# Nanobody replacements against a Mogibacterium Asp23/Gls24 protein

The target is an Asp23/Gls24 family envelope stress response protein from Mogibacterium.

Target sequence: MQVLNKSHYGAINITKQVMNKLVLDELLKYEDIVFPCSQTGKPLKKGFFSGINELLSSIEIHEAANGTYIVFYIIVKFGESINEISNAIFDSIERDFEMFSLVKPVEIKACIKGVQAEHLTRRDVEVIRTNE

Starting nanobody, numbered sequentially rather than by an antibody scheme: EVQLVESGGGLVQPGGSLRLSCAASGFTFKLQSMSWVRQAPGKGLEWVATISHDGSSTDYVDSVKGRFTISRDNAKKSLYLQMNSLRAEDTAVYYCARISVYKGEIQYRGQGTLVTVSS

In silico complex, binder last:
């Protein structure tokens, strides 16, 4: 149940906050193999004072005229299937949006910025799901 | 829909053994870490054990180390807890759970299975 806001801008901010939290929650369910990172591939860590809010910078949500676009930036554990992981996350996000009566995202993009083994190796791989 | 269904609880004498099972559905089980938690009568929830998505890493609360073994079978989408050398203080409802390490909270859990250790 959304918290209602009387202004258009207020309602938009509350909805975006819900979407950001939903996406972050789904990423963290895969914490053994998925590690949130910055747009440049820098690993993000839970902040001592800010908690998991430091991790929100791995997520971008854009509202356009035709709907919502979601981008998230992650590092993936070596030996795991990028496509399988990305699709599992996409499915989970879409299920959450449906459960919260949110309009299904027009596009969800996973930006794979690296692969973590003994060392972190940089990558620039995108996996995209589009709903038209 | 996520479902976690525990089984294998029962009445056992001190020093005995039980094996708990948890059948998982509604999510990609093999990609997620899993835990057992328990709740003794009149007490809060206590974390018992966690196993990584591929089973390569396990961790236990100190009170059960050496006696309990967490395991998983990803092909069968199942989580297990082998409990040996049971003690009266192990009496509790045991829950199969998915816990967020980052948030320190339970995301999902099942209905639980009761383990009673009594002479």
């Amino acid at each position: 149940m959304q918290v209602l806001n009387k202004s258009h801008y207020g309602a938009i901010n509350i909805t975006k906050q819900v979407m950001n939290k939903l996406v972050l929650d789904e990423l963290l369910k895969y914490e053994d193999i998925v590690f949130p990172c910055s747009q440049t591939g820098k690993p993000l860590k839970k902040g001592f004072f800010s908690g998991i809010n430091e991790l929100l910078s791995s997520i971008e949500i854009h509202e356009a005229a035709n709907g919502t676009y979601i981008v998230f930036y992650i590092i993936v554990k070596f030996g795991e299937s990028i496509n399988e992981i990305s699709n599992a996350i996409f499915d989970s996000i879409e299920r959450d949006f449906e459960m919260f009566s949110l309009v299904k995202p027009v596009e969800i993009k996973a930006c794979i910025k690296g692969v973590q083994a003994e060392h972190l190796t940089r990558r620039d791989v995108e996996v995209i799901r589009t709903n038209e | 829909e996520v479902q976690l269904v525990e089984s294998g609880g029962g009445l056992v004498q001190p020093g005995g053994s039980l094996r708990l099972s948890c059948a998982a559905s509604g999510f990609t089980f093999k990609l997620q870490s899993m835990s057992w938690v328990r709740q003794a009568p009149g007490k809060g929830l206590e974390w018992v054990a966690t196993i990584s998505h591929d089973g390569s890493s396990t961790d236990y609360v100190d009170s059960v180390k050496g006696r309990f073994t967490i395991s998983r079978d990803n092909a069968k989408k199942s989580l297990y807890l082998q409990m040996n050398s049971l003690r009266a203080e192990d009496t509790a409802v045991y829950y199969c759970a998915r816990i967020s390490v980052y948030k320190g909270e339970i995301q999902y859990r099942g209905q639980g299975t009761l383990v009673t250790v009594s002479s």

None of these binders has been made or tested, so every structure and binding effect is a prediction.

## The CDR3 loop and CDR1

Round 1. Does the binder's Y102I variant hold on to the target more tightly than the starting design?

Result: Seemingly yes; its predicted grip is far tighter. With tyrosine at this CDR3 position, the nanobody has no reliable placement on the target. I102 rests against target L28 and E31, and its backbone hydrogen-bonds to target E31 and K46. The smaller, aliphatic side chain probably lets the loop come close enough for those bonds. Y102I is carried forward, making this the parent sequence, the best design so far.

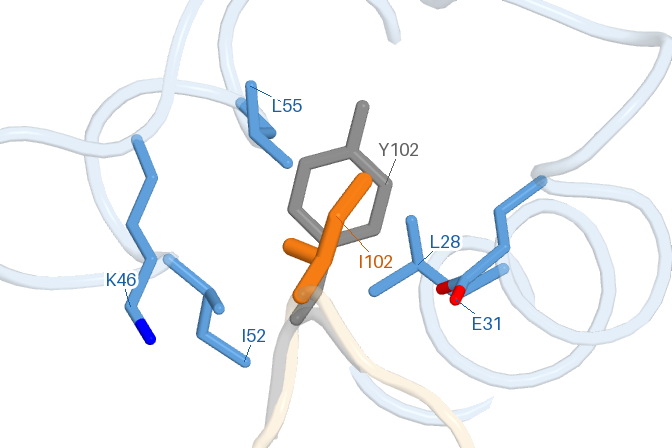
Y102I is shown with the old side chain in gray, the new one in orange, and target L28, E31, K46, I52 and L55 in blue. Each close-up shows one of several predicted models, with close polar atoms joined by dashes; the description keeps to bonds found in a majority of the models.

Round 2. Should the S33H variant bind the target worse than the parent sequence?

Result: Yes, it is predicted to bind far worse. In CDR1, S33 hydrogen-bonds to target D32 through both its side chain and its backbone. With histidine there, the complex cannot be modelled with confidence. The ring may be too large for the space beside target D32.

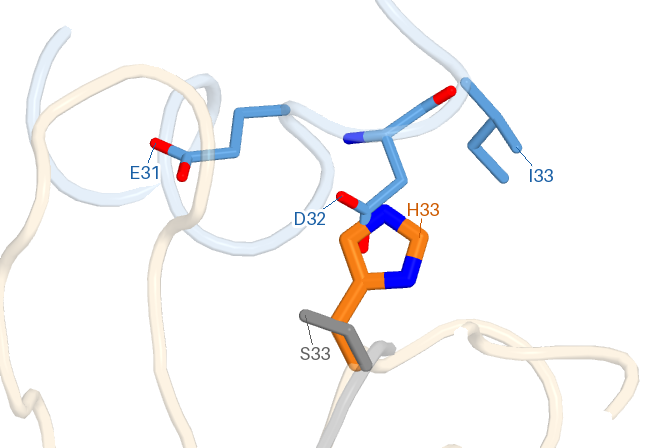
The S33H variant is laid onto the earlier design's pose, beside target E31, D32 and I33.

Round 3. What is the predicted binding consequence of K103L?

Result: Improvement. In CDR3, K103 forms a salt bridge with target D25 and lies against target L28 and I52. Leucine keeps only the L28 contact, but its backbone gains a hydrogen bond to target K46. Elsewhere, binder H53 gains a backbone hydrogen bond to target D32, while binder S33 loses its side-chain bond to that aspartate and binder R98 loses its bond to the backbone of target K29.

Nonpolar packing and a well-placed backbone appear to be worth more here than the salt bridge. K103L joins Y102I in the parent sequence.

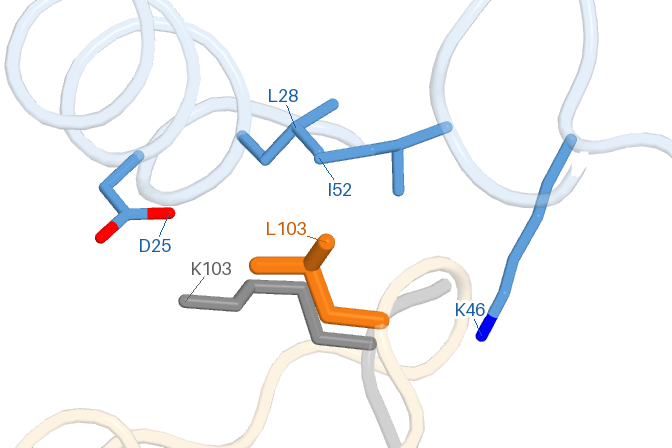
K103L is shown with target D25, L28, K46 and I52.

## The target helix at D25 and K29

Round 4. Does Q107K undermine what the parent sequence already does well?

Result: Yes, it severely undermines predicted binding. Late in CDR3, Q107 hydrogen-bonds to the backbone of target D25 and leans on target K29. Lysine trades these contacts for a salt bridge with D25 and brings its positive charge near target K21.

Binder R98 also loses its salt bridge with target E31 and its bond to the backbone of target L28, ending up near the like charge of target K29. Binder I102 loses its bond to target K46. The new salt bridge seems a poor return for this repulsion and disruption.

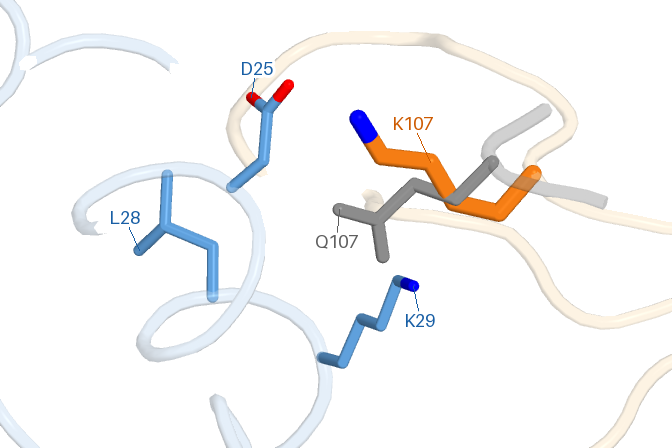
Q107K is shown with target D25, L28 and K29.

Round 5. What is the likely effect of Q107Y?

Result: A loss in binding is predicted. Tyrosine lies against target D25 and K29 and hydrogen-bonds to D25, though no longer to its backbone. Meanwhile, binder I102 loses its packing against target L28 and its backbone bonds to target E31 and K46. Accommodating the ring may displace the rest of the loop.

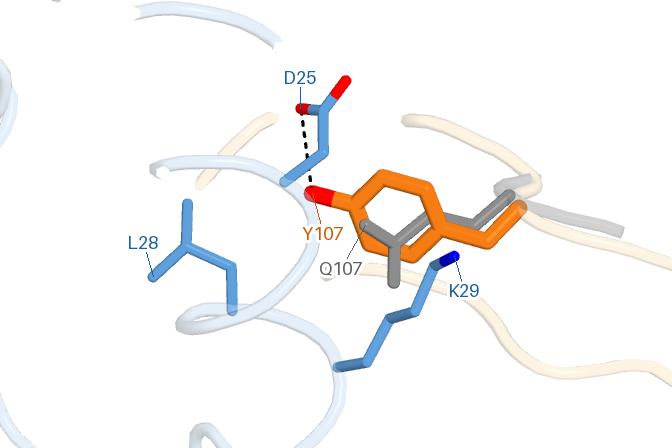
Q107Y is shown with target D25, L28 and K29.

## In and around the target's Y30 to I33 stretch

Round 6. Does the L31K variant hold on to the target more tightly?

Result: Seemingly not; its modelled grip loosens greatly. In CDR1, L31 nestles against target Y30, I33 and I85, a hydrophobic patch. The lysine variant has no dependable bound arrangement, plausibly because a charged group would have to shed water to sit on that surface.

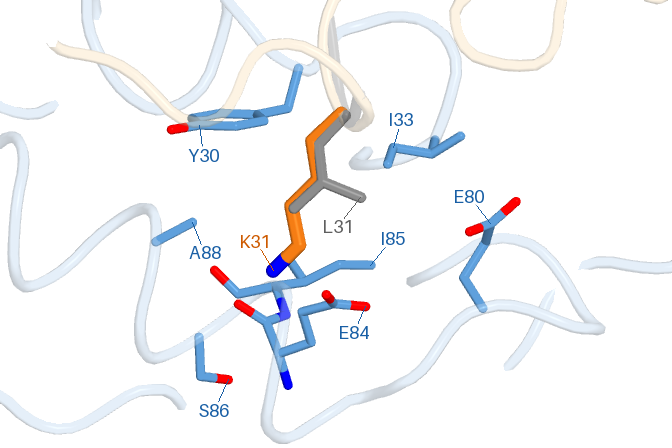
The L31K variant is laid onto the earlier design's pose, with target Y30, I33, E80, E84, I85, S86 and A88.

Round 7. Should S100A bind worse than the parent sequence?

Result: Yes, far worse, according to the prediction. In CDR3, S100 hydrogen-bonds to target E31, and with alanine the binder's placement becomes uncertain. The replacement removes only a hydroxyl group, which suggests that this bond helps anchor the loop.

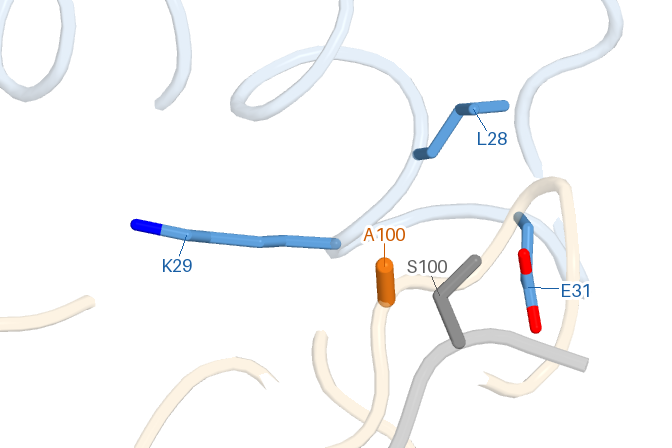
The S100A variant is laid onto the earlier design's pose, near target L28, K29 and E31.

Round 8. Which word describes the predicted binding consequence of Q107E?

Result: Decline, and a steep one. Glutamate lacks glutamine's bond to the backbone of target D25 and only grazes target L28 and K29. Binder I102 and L103 both lose their backbone bonds to target K46. Binder E105 is no longer close to the like charge of target D25, but that relief does not compensate.

Glutamate has nearly the shape of glutamine, yet it is negative and cannot donate a hydrogen bond to a backbone carbonyl. Chemistry therefore seems a likelier cause than size.

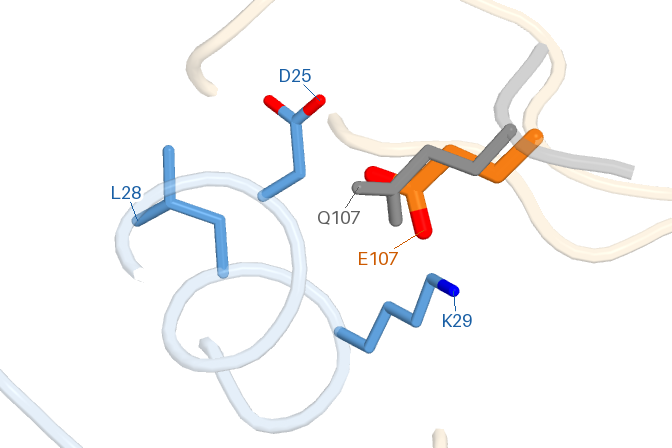
Q107E is shown with target D25, L28 and K29.

Round 9. Does Q107L undermine the parent sequence's hold on the target?

Result: Yes, it weakens the computed hold. Leucine still rests on target K29 but cannot hydrogen-bond to the backbone of target D25. Binder R98 gains a bond to the backbone of target K29, while binder I102 loses its bond to target K46.

Lysine, tyrosine, glutamate and leucine all give up the bond to the D25 backbone, so it probably matters. The uncharged tyrosine and leucine keep the K29 packing, which may be why they cost less.

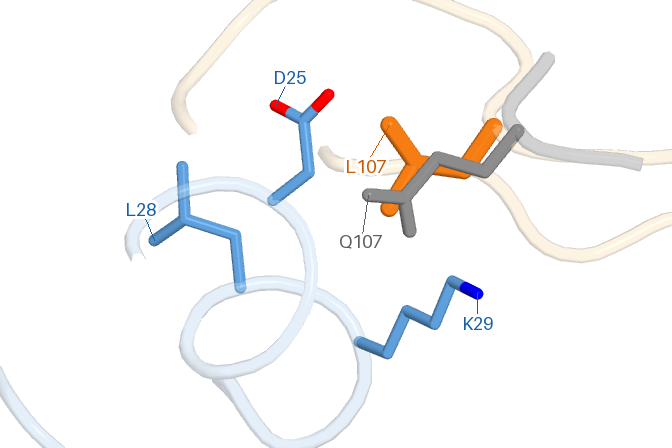
Q107L is shown with target D25, L28 and K29.

Round 10. What is the likely effect of S33I?

Result: A large loss in binding is expected. In the current parent sequence, S33 only brushes target D32, whereas isoleucine presses against it. However, binder R98 loses its links to target L28 and E31, and binder I102 loses its bond to target K46. Taken with S33H, this suggests that position 33 must stay small for CDR3 to seat well.

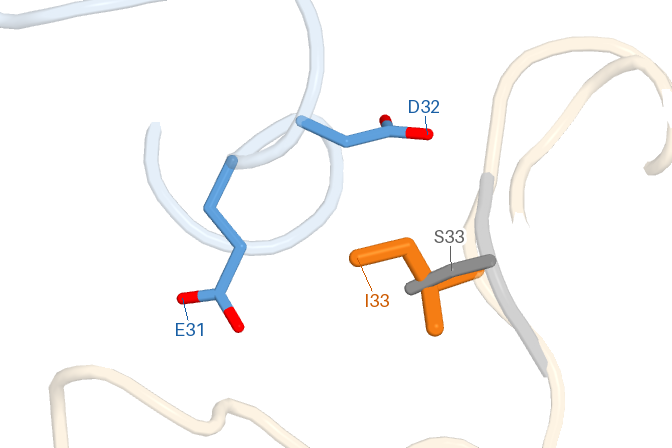
S33I is shown with target E31 and D32.

## CDR3 against target L28 and E31

Round 11. Does the V101L variant hold on more tightly?

Result: Seemingly not; its predicted grip stays similar. Both valine and leucine hydrogen-bond to target E31 through the CDR3 backbone, which may explain why the side-chain change matters little. Neighbouring binder I102 loses its own backbone bond to E31 without an evident cost. The parent sequence keeps V101.

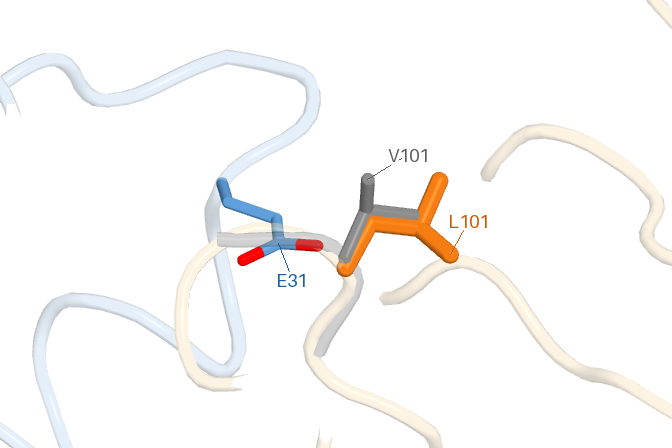
V101L is shown with target E31.

Round 12. Should R98W bind worse than the parent sequence?

Result: Yes, it is predicted to bind worse. At the base of CDR3, R98 forms a salt bridge with target E31, hydrogen-bonds to the backbone of target L28 and lies along target K29. Tryptophan makes no lasting contact with the target.

Binder Q107 also loses its bond to target D25, and binder Y108 comes away from target K29, although binder V2 gains packing against target R95. A neutral, rigid ring apparently cannot stand in for arginine's charge and flexible reach.

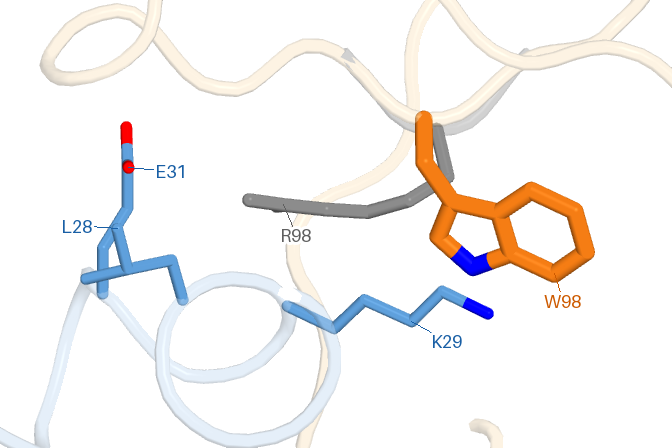
R98W is shown with target L28, K29 and E31.

Round 13. What does L103F do to predicted binding?

Result: Decline, by a wide margin. Binder L103 sits against target L28 and makes a backbone bond to target K46. With phenylalanine, no trustworthy complex emerges, so there are no new contacts to explain the loss. Both side chains are hydrophobic, which points tentatively to size or shape.

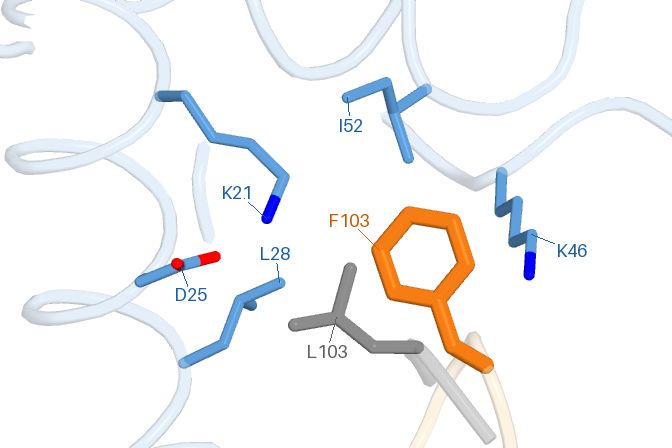
The L103F variant is laid onto the earlier design's pose, with target K21, D25, L28, K46 and I52.

Round 14. Does L103Y undermine what the parent sequence does well?

Result: Yes, predicted binding suffers badly. Tyrosine settles against target D25 and I52, giving up leucine's contacts with target L28 and K46. Binder S100, V101 and I102 all lose their hydrogen bonds to target E31.

Binder R98 gains a bond to the backbone of target K29, and binder I102 gains packing against target K46, but these seem a poor exchange. An aromatic ring at position 103 probably pulls the loop out of alignment.

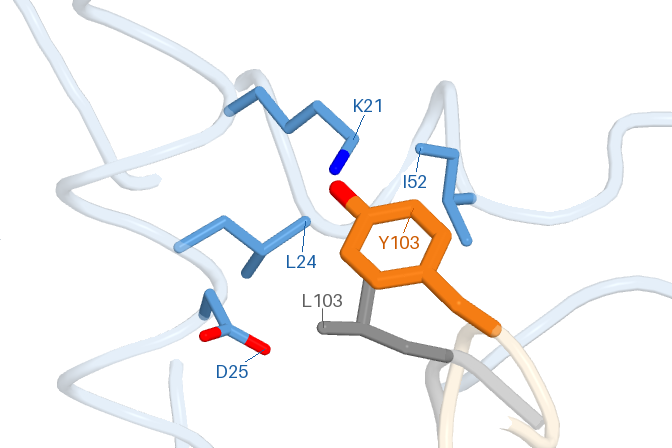
L103Y is shown with the old binder laid onto the new pose, beside target K21, L24, D25 and I52.

Round 15. What is the likely effect of R98A?

Result: The prediction is a large loss in binding. Alanine keeps none of arginine's contacts with target L28, K29 and E31. Binder L103 loses its bond to target K46, and binder Q107 its bond to target D25. Binder Q32 trades packing against target Y30 for a bond to the backbone of target K29. The spread of these changes suggests that R98 helps position the wider interface.

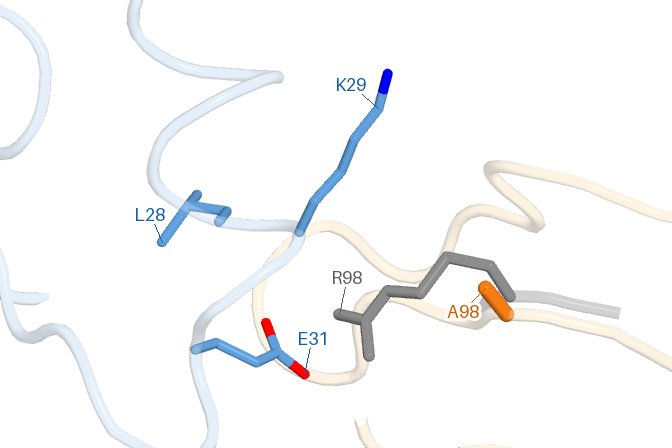
R98A is shown with target L28, K29 and E31.

Round 16. Does the R98P variant hold on to the target more tightly?

Result: Seemingly not; its computed grip is far looser. Proline cannot supply arginine's salt bridge with target E31 or its hydrogen bond to target L28, and the variant finds no convincing position on the target. Its ring also restricts the backbone and may distort the base of CDR3.

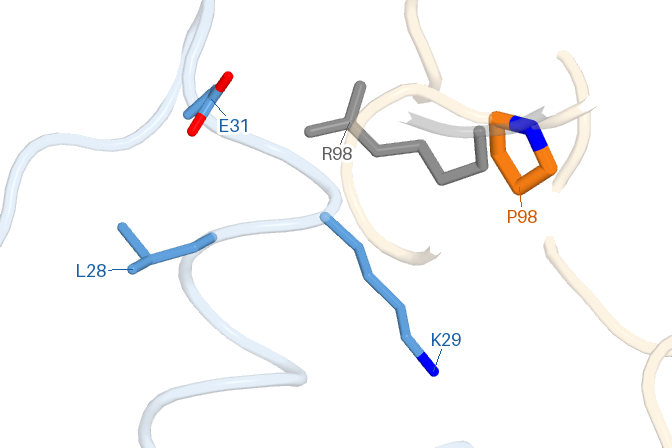
The R98P variant is laid onto the earlier design's pose, near target L28, K29 and E31.

## The whole interface

The best design overall is Y102I+K103L. It is predicted to bind far better than the start, and its interface is modelled with moderate confidence.

Final sequence: EVQLVESGGGLVQPGGSLRLSCAASGFTFKLQSMSWVRQAPGKGLEWVATISHDGSSTDYVDSVKGRFTISRDNAKKSLYLQMNSLRAEDTAVYYCARISVILGEIQYRGQGTLVTVSS

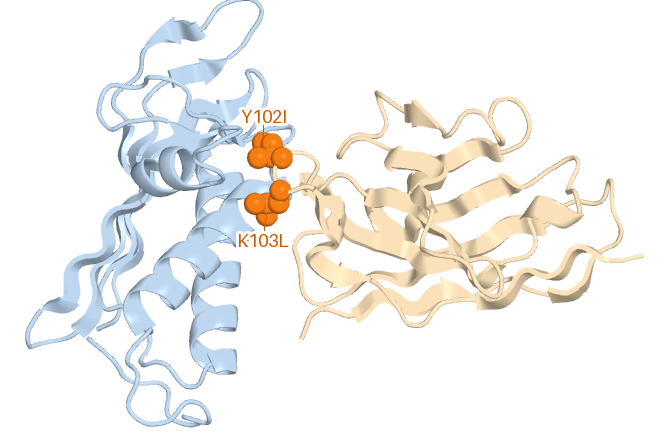
The final complex is shown with the target in pale blue, the binder in pale orange, and the side chains changed by Y102I+K103L as orange spheres.

The predictions favor a CDR3 that covers target L28 with aliphatic side chains, I102 and L103, while its backbone hydrogen-bonds to target E31 and K46. Around that core, they favor specific polar residues on the binder: R98 for its salt bridge with target E31, S100 for its hydroxyl, and Q107 for a neutral amide that reaches the backbone of target D25. Binder position 101 accepts valine or leucine.

In CDR1, they favor hydrophobic L31 against target Y30, I33 and I85, and a small serine at position 33. Binder K30 pairs with target E84, and binder H53 contacts target D32, I33 and E80, but no replacement tests their importance.

The predictions argue against tyrosine at binder position 102, aromatic rings or lysine at 103, bulk at 33, lysine at 31, either charge at 107, and removal of the polar groups at 98, 100 and 107.